The target is a DUF3231 family protein from Paenibacillus.

Target sequence: MHDSGPLVGIQTEKLLEVIQKSAVLLKLYESLIMKAPTEADKKKLQQMHAESSKALSDSASLYTKLTGSPPTLLPVTVPFFSKYVDGIEMAILYNIYISRLYVLLMSTVVPDLLSLVLRISSEKNAQAANLNFIYAAHLGGKEELIHL

Starting binder sequence: DEDEDEDEEDEVIVEDFLSELGLKSKPLKKLVMKGKKFGISVDDALAIIASMKAKGYSLKQIYAVIKHVVEYLKTLSPKERKELLAEMKAAQ

This is the structural model for those sequences.
């Protein structure tokens, strides 16, 4: 890193954290897709996985443009969950956390990057909301299963 | 009534500060005032705006960021608002 300034350093640290957390979220979505109890849930999770995959790719490309090197990630570790609803809750929290990181980046990135950061932050908020609807619906369905 | 007088004083402060930065804008002034309801002090909002102006953000871009932050804060508890705002302040 030959030309990193304080501003570039701050951007790269937060951006690397975004990329790391996003990589975990993608693996979490893959697990949730396999465990999804309905086709409706599966389709929504697949769409969110696709959105997150593009956002990760866009953020990694930005990191490479800013630093001259691809991001170096720590090994991706996916938290274990046994119940589908617990994995949905984890995905909600990951989306909220990632959205928060993008909010922190908004006033500190260079102006040319603002539209990308705003778009991804808004997408993460929408994903958290959609996952919350899935969570609430699954709790009702879980109660019906318990009745069995 | 004292709260109304304080809001009018704050509006003058905001308007004067934005004018000095070349960011005169009624919508941006209104947005700064709205942010007070969600825990963004006038001083903190103006410091963030000044920092963004110095980084080369346009008025349109500054407005979009502050609007996004205000809307995001609406979804948070008062405690979560304080924590986020402290981190944003530290990041400047």
């Amino acid at each position: 890193m030959h030309d990193s300034g304080p501003l570039v350093g701050i951007q790269t640290e937060k951006l690397l954290e975004v990329i790391q957390k996003s990589a975990v979220l993608l693996k979490l979505y893959e697990s949730l897709i396999m465990k999804a109890p309905t086709e409706a849930d599966k389709k929504k999770l697949q769409q969110m996985h696709a959105e997150s995959s593009k956002a990760l790719s866009d953020s990694a490309s930005l990191y490479t443009k800013l630093t001259g090197s691809p991001p170096t990630l720590l090994p991706v570790t996916v938290p274990f969950f046994s119940k589908y609803v617990d994995g949905i809750e984890m995905a909600i929290l990951y989306n909220i956390y990632i959205s928060r990181l993008y909010v922190l980046l908004m006033s500190t990135v260079v102006p040319d990057l603002l539209s990308l950061v705003l778009r991804i932050s808004s997408e993460k908020n929408a994903q958290a909301a959609n996952l919350n609807f899935i969570y609430a619906a699954h709790l009702g369905g879980k109660e019906e299963l318990i009745h069995l | 009534d004292e709260d109304e007088d304080e809001d009018e004083e704050d509006e003058v402060i905001v308007e004067d500060f934005l004018s000095e930065l070349g960011l005169k804008s009624k919508p941006l002034k209104k947005l700064v005032m709205k942010g007070k309801k969600f825990g963004i002090s006038v001083d903190d909002a103006l410091a963030i705006i000044a920092s963004m102006k110095a980084k080369g953000y346009s008025l349109k871009q500054i407005y979009a960021v502050i609007k996004h932050v205000v809307e995001y804060l609406k979804t948070l508890s008062p405690k979560e608002r304080k924590e986020l705002l402290a981190e944003m302040k530290a990041a400047q």

Every structure and binding effect described here is a computed prediction, and nothing has been measured.

## Mutant 1

Q: How does the starting binder respond to Q61F and Y72N, both in helix 4?

A: The modelled interface deteriorates sharply. Originally, Q61 hydrogen-bonds to the backbone of target P111 and touches L114, while Y72 rests against target R100 and V103. Phenylalanine cannot make that bond and asparagine offers less surface, but the mutant cannot be placed reliably, and neither substitution can be singled out.

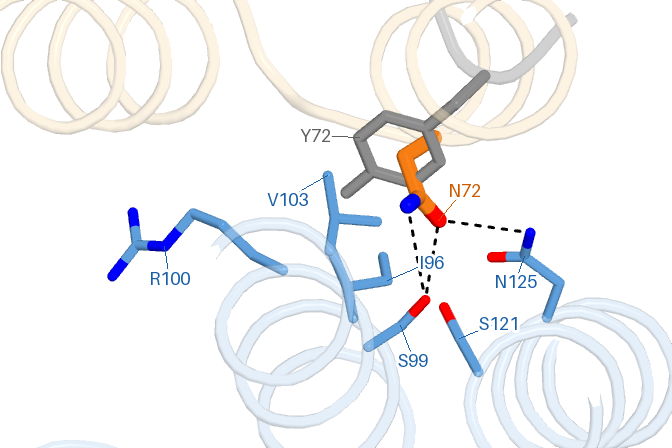
Y72N near target R100 and V103, with the old side chain gray, the new one orange and target residues blue. Each close-up shows one of several predicted models, with close polar atoms joined by dashes; a bond that most other predictions lack is treated as absent in the text.

## Mutant 2

Q: What does K55I do in binder helix 3?

A: Predicted affinity falls. Both side chains touch target T108, and binder M88 adds a contact with target V103, so the contacts leave the loss unexplained. Flexible, charged lysine may suit this loop better than branched isoleucine.

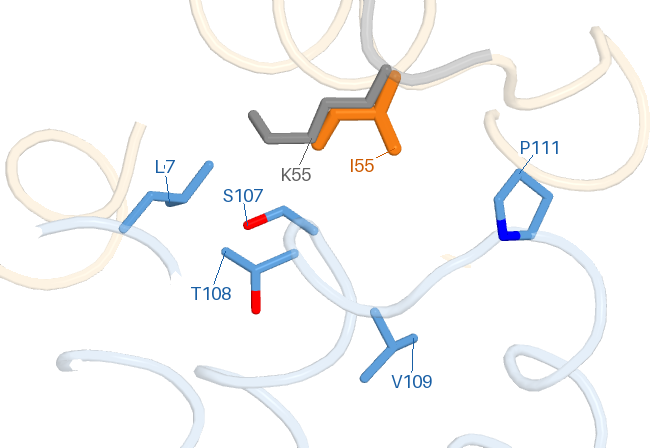
K55I beside target S107, T108 and V109.

## Mutant 3

Q: How does A91M, in binder helix 5, fare?

A: It ranks better and becomes the running best. Alanine only grazes target T108, whereas methionine reaches I10, K14 and L104. Its long, flexible side chain probably covers hydrophobic surface that alanine leaves open.

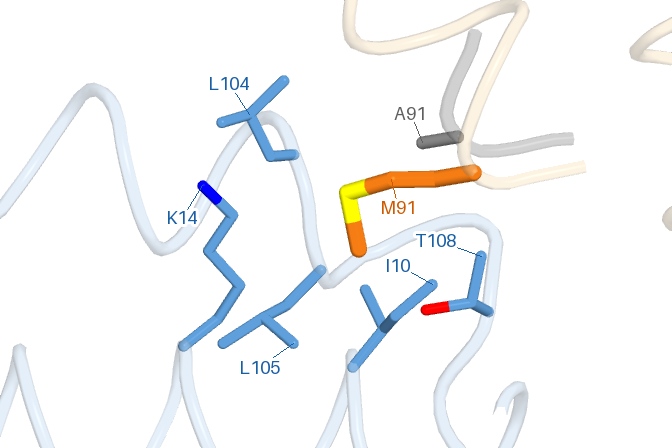
A91M among target I10, K14 and L104.

## Mutant 4

Q: What follows from L84W in binder helix 5?

A: Computed binding goes down. Tryptophan meets the same target residues as leucine, R100, V103 and L104, while binder H68 loses its packing against target S121 and S122. The extra bulk may shift how helix 4 sits.

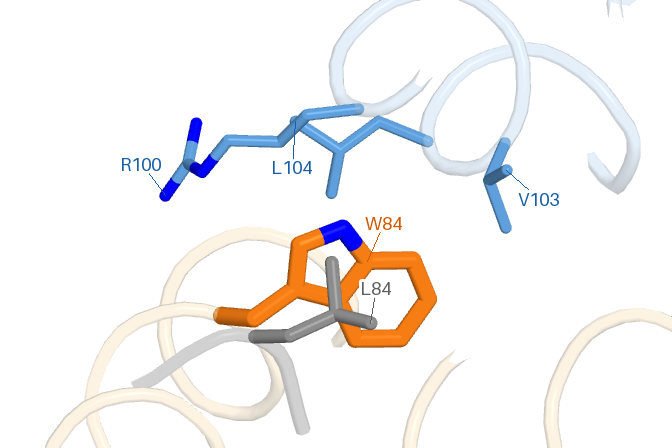
L84W facing target R100, V103 and L104.

## Mutant 5

Q: What is the effect of E87Q in binder helix 5?

A: The predicted loss is large. In the running best, E87 forms salt bridges with target K14 and R100 and lies against L104. Glutamine keeps only the L104 contact, and a new contact between binder Y72 and target N125 does not compensate. With size nearly unchanged, the missing negative charge is the likely cause.

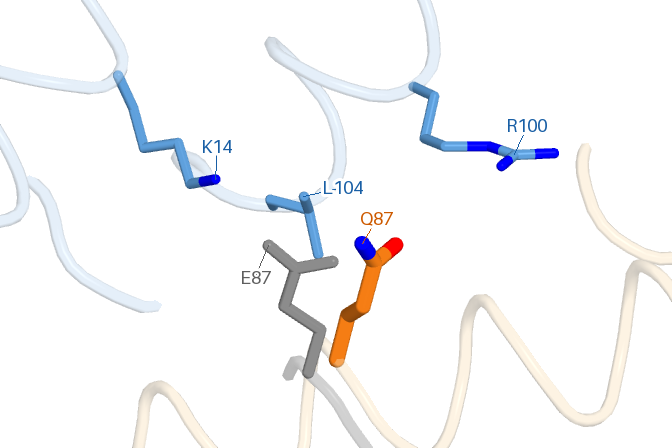
E87Q with target K14, R100 and L104.

## Mutant 6

Q: What happens when E83Y and E87R are combined in binder helix 5?

A: This mutant ranks far worse, with no dependable bound arrangement. E83 only skims target R100, but E87 pairs with both K14 and R100. Arginine would plausibly repel those positive side chains, though a contribution from E83Y cannot be excluded.

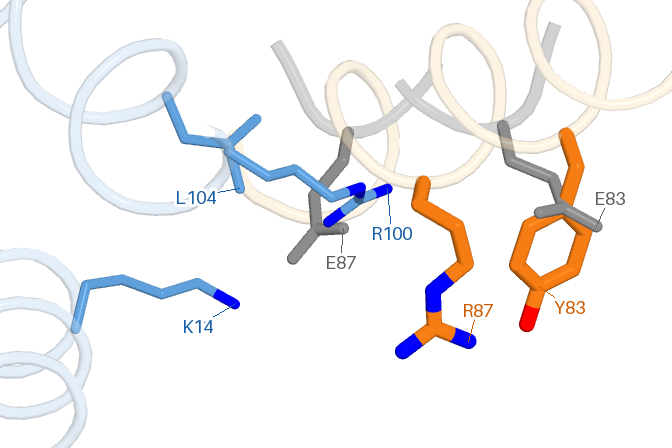
E87R and E83Y laid onto the earlier design's pose, near target K14, R100 and L104.

## Mutant 7

Q: How does A64Q, in binder helix 4, compare with the running best?

A: Predicted affinity holds roughly steady, and the substitution is not kept. Glutamine settles against target L118, which alanine hardly reaches. A polar side chain may gain little from touching leucine.

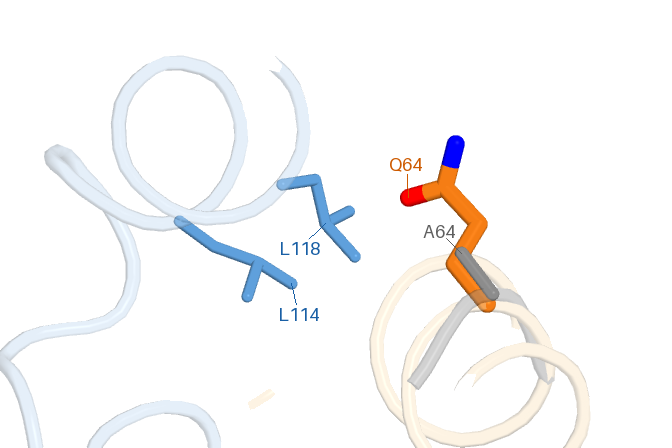
A64Q near target L114 and L118.

## Mutant 8

Q: What comes of Y72W in binder helix 4?

A: The modelled interface deteriorates. Tryptophan retains tyrosine's contacts with target R100 and V103, adds I96 and S99, and hydrogen-bonds to S99. Elsewhere, binder M91 picks up target T108, but binder Y57 loses hydrogen bonds to the backbone of target S107 and T108. The larger ring may improve its own fit at the expense of that distant loop.

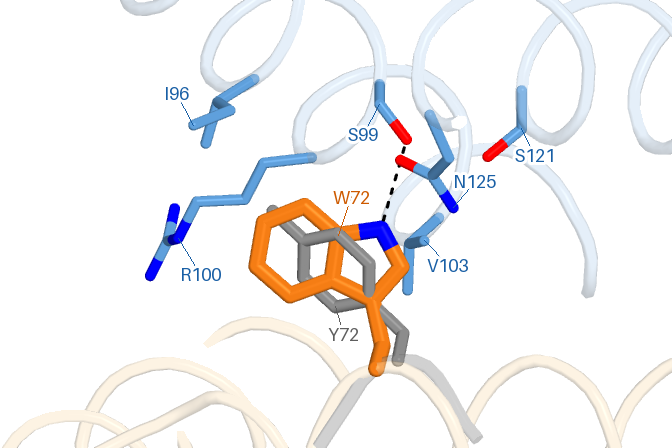
Y72W alongside target I96, S99, R100 and V103.

## Mutant 9

Q: How do H68Y and V69I fare together in binder helix 4?

A: They bring a predicted gain, and both join A91M in the running best. Histidine touches target M106, L118, S121 and S122 and hydrogen-bonds to S121. Tyrosine keeps all this, reaches V103, and adds hydrogen bonds to N125 and the backbone of S121 and S122. Position 69 only brushes target V103 either way.

The gain comes despite binder Y57 losing a backbone bond to target S107 and binder L84 losing target V103. The contacts point toward H68Y, but neither substitution is tested alone.

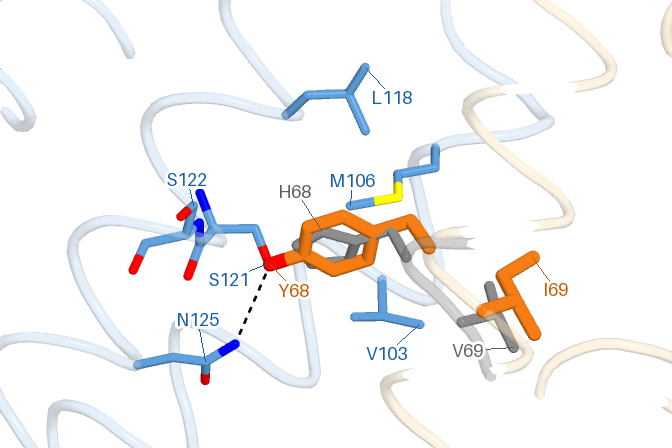
H68Y and V69I near target V103, M106, L118, S121, S122 and N125.

## Mutant 10

Q: What does M88L do in binder helix 5?

A: The ranking is essentially unchanged, so M88 stays. Methionine lightly touches target V103 and L104, while leucine sits more firmly against L104 and binder M91 gains target T108. Either hydrophobic side chain seems acceptable.

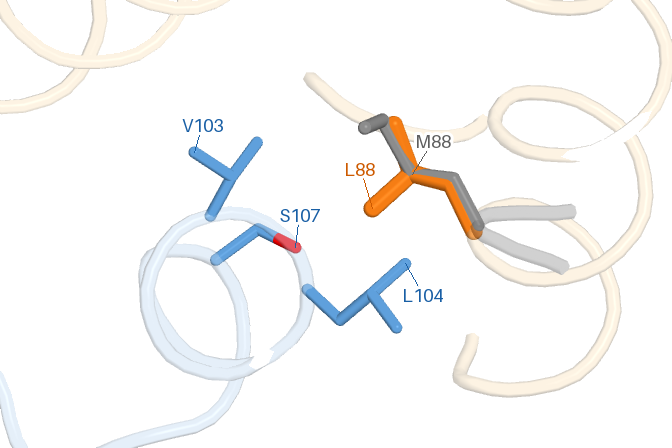
M88L beside target V103, L104 and S107.

## Mutant 11

Q: What results from pairing Y68M in binder helix 4 with L84W in helix 5?

A: Computed binding goes down steeply. Methionine keeps only target M106 from tyrosine's broad patch, and the hydrogen bonds there vanish. W84 adds target V103 to leucine's R100 and L104, while binder M91 loses target I10. Both substitutions may contribute, since L84W alone ranks worse in an earlier design.

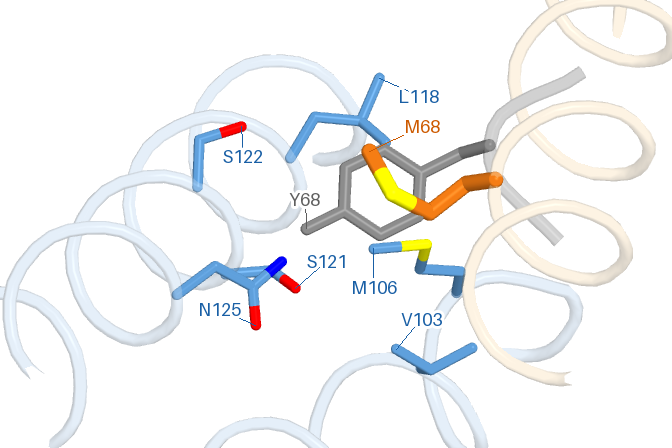
Y68M with target M106, L118, S121 and N125.

## Mutant 12

Q: What is the effect of E4I in binder helix 1?

A: There is no clear predicted gain or loss, and E4 is retained. Neither side chain makes lasting contact with the target, which probably explains the indifference. Binder Y57 adds packing against target V109 without evident benefit.

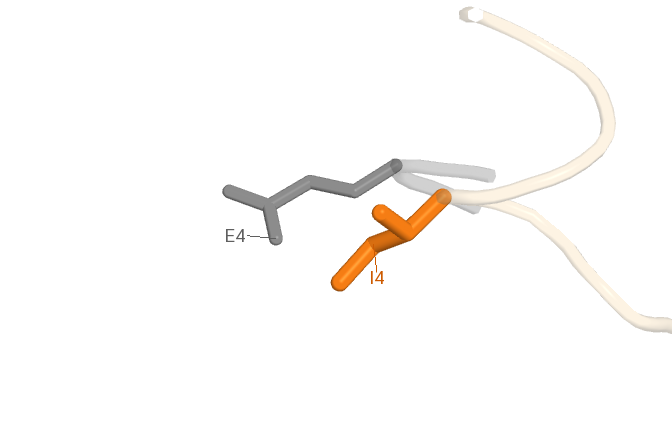
E4I, with the old binder laid onto the new pose and no target residue close enough to draw.

## Mutant 13

Q: How does the binder respond to Y57F, in the loop between helices 3 and 4, together with Y68M?

A: Predicted affinity falls a long way. Y57 hydrogen-bonds to the backbone of target M106 and V109 and nestles against S107, P111 and L114. Phenylalanine, lacking the hydroxyl, keeps only L114. M68 touches just target M106 and S121, without hydrogen bonds.

The neighbors shift too: binder M52 loses target S107, binder Q61 loses its bond to target P111, and binder V65 trades target L114 for L118. Removing both hydroxyls may loosen the whole patch.

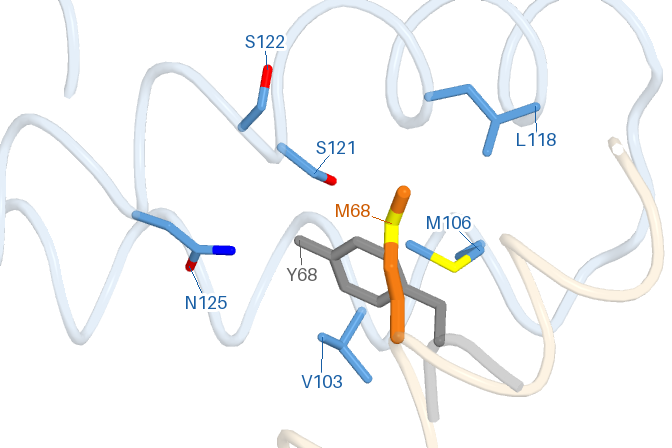
Y68M near target M106, S121, S122 and N125.

## Mutant 14

Q: What does Y68M do by itself?

A: It ranks worse. Methionine touches target M106 and L118 but gives up tyrosine's other packing and its hydrogen bonds to S121, S122 and N125. A new backbone hydrogen bond from binder M91 to target Q11 does not make up the difference. The loss is smaller than in mutants 11 and 13, suggesting that L84W and Y57F each add a cost.

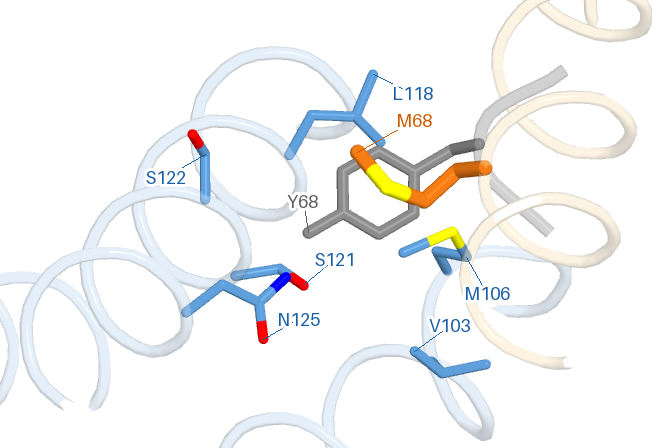
Y68M facing target V103, M106, L118 and S121.

## Mutant 15

Q: How does A64Q fare now that the running best carries Y68 and I69?

A: Computed binding stays about level, and A64 remains. Glutamine again makes fuller contact with target L118, and binder Y57 adds packing against target V109. In both backgrounds, the extra reach appears to matter little.

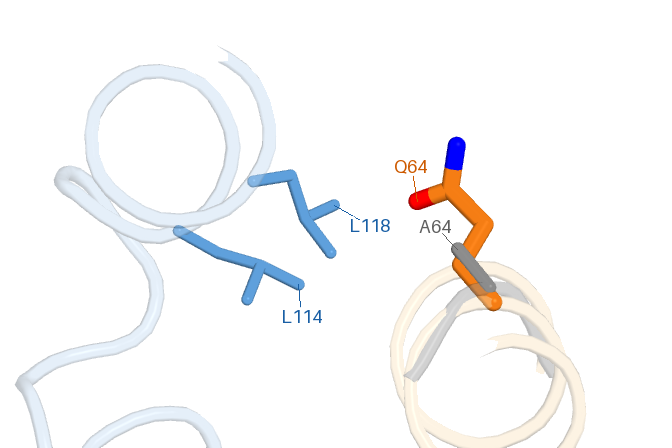
A64Q beside target L114 and L118.

## Mutant 16

Q: What follows from Y57D in the binder's loop between helices 3 and 4?

A: The result is a predicted loss. Aspartate touches only target P111, giving up S107, L114 and the backbone hydrogen bonds to M106 and V109. It is probably too short, and its charge ill suited to this uncharged patch. Together with the Y57F mutant, this suggests that both ring and hydroxyl are useful.

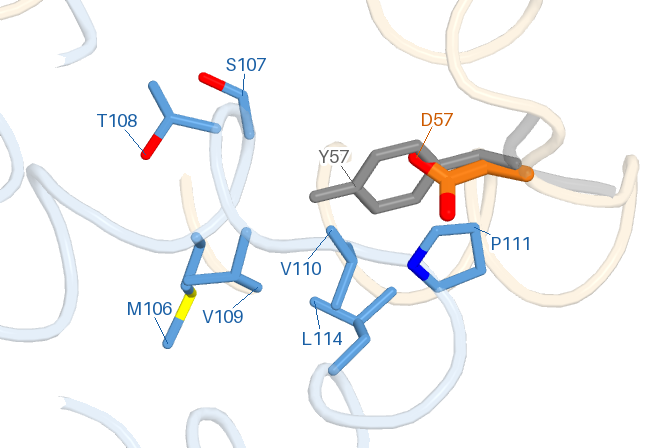
Y57D near target M106, S107, V109, P111 and L114.

## What the predictions favor

The overall best is mutant 9, carrying H68Y, V69I and A91M. It ranks far better than the starting binder, and its interface is predicted with confidence.

Final binder sequence: DEDEDEDEEDEVIVEDFLSELGLKSKPLKKLVMKGKKFGISVDDALAIIASMKAKGYSLKQIYAVIKYIVEYLKTLSPKERKELLAEMKAMQ

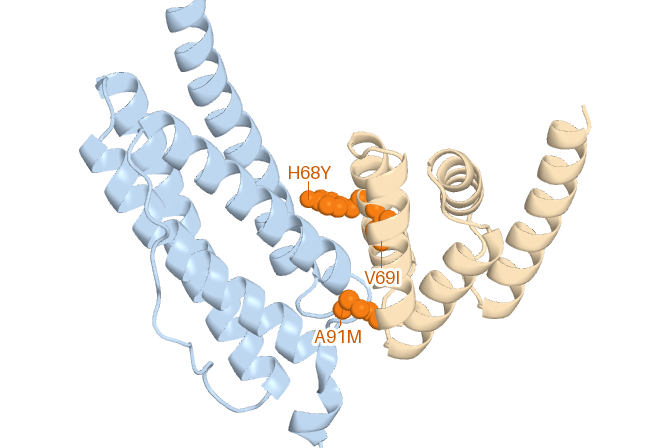
The whole final complex, with the target pale blue, the binder pale orange and side chains that differ from the start as orange spheres.

The predictions favor tyrosine at binder positions 57 and 68, where a ring covers hydrophobic surface and a hydroxyl finds polar partners. Y57 serves the target stretch from M106 to L114, while Y68 spans M106 and L118 and bonds to S121, S122 and N125. They also favor a negative charge at binder position 87, facing target K14 and R100, and a long hydrophobic side chain at 91, against target I10, K14 and L104.

Binder K55, Y72 and L84 are best left as they are among the options tried, and Q61 supplies a hydrogen bond to the backbone of target P111. The substitutions at binder positions 4, 64 and 88 make little predicted difference. The changes to avoid are neutralizing or reversing the charge at 87, replacing the tyrosines at 57 and 68, and introducing tryptophan at 72 or 84, where added bulk coincides with lost contacts elsewhere.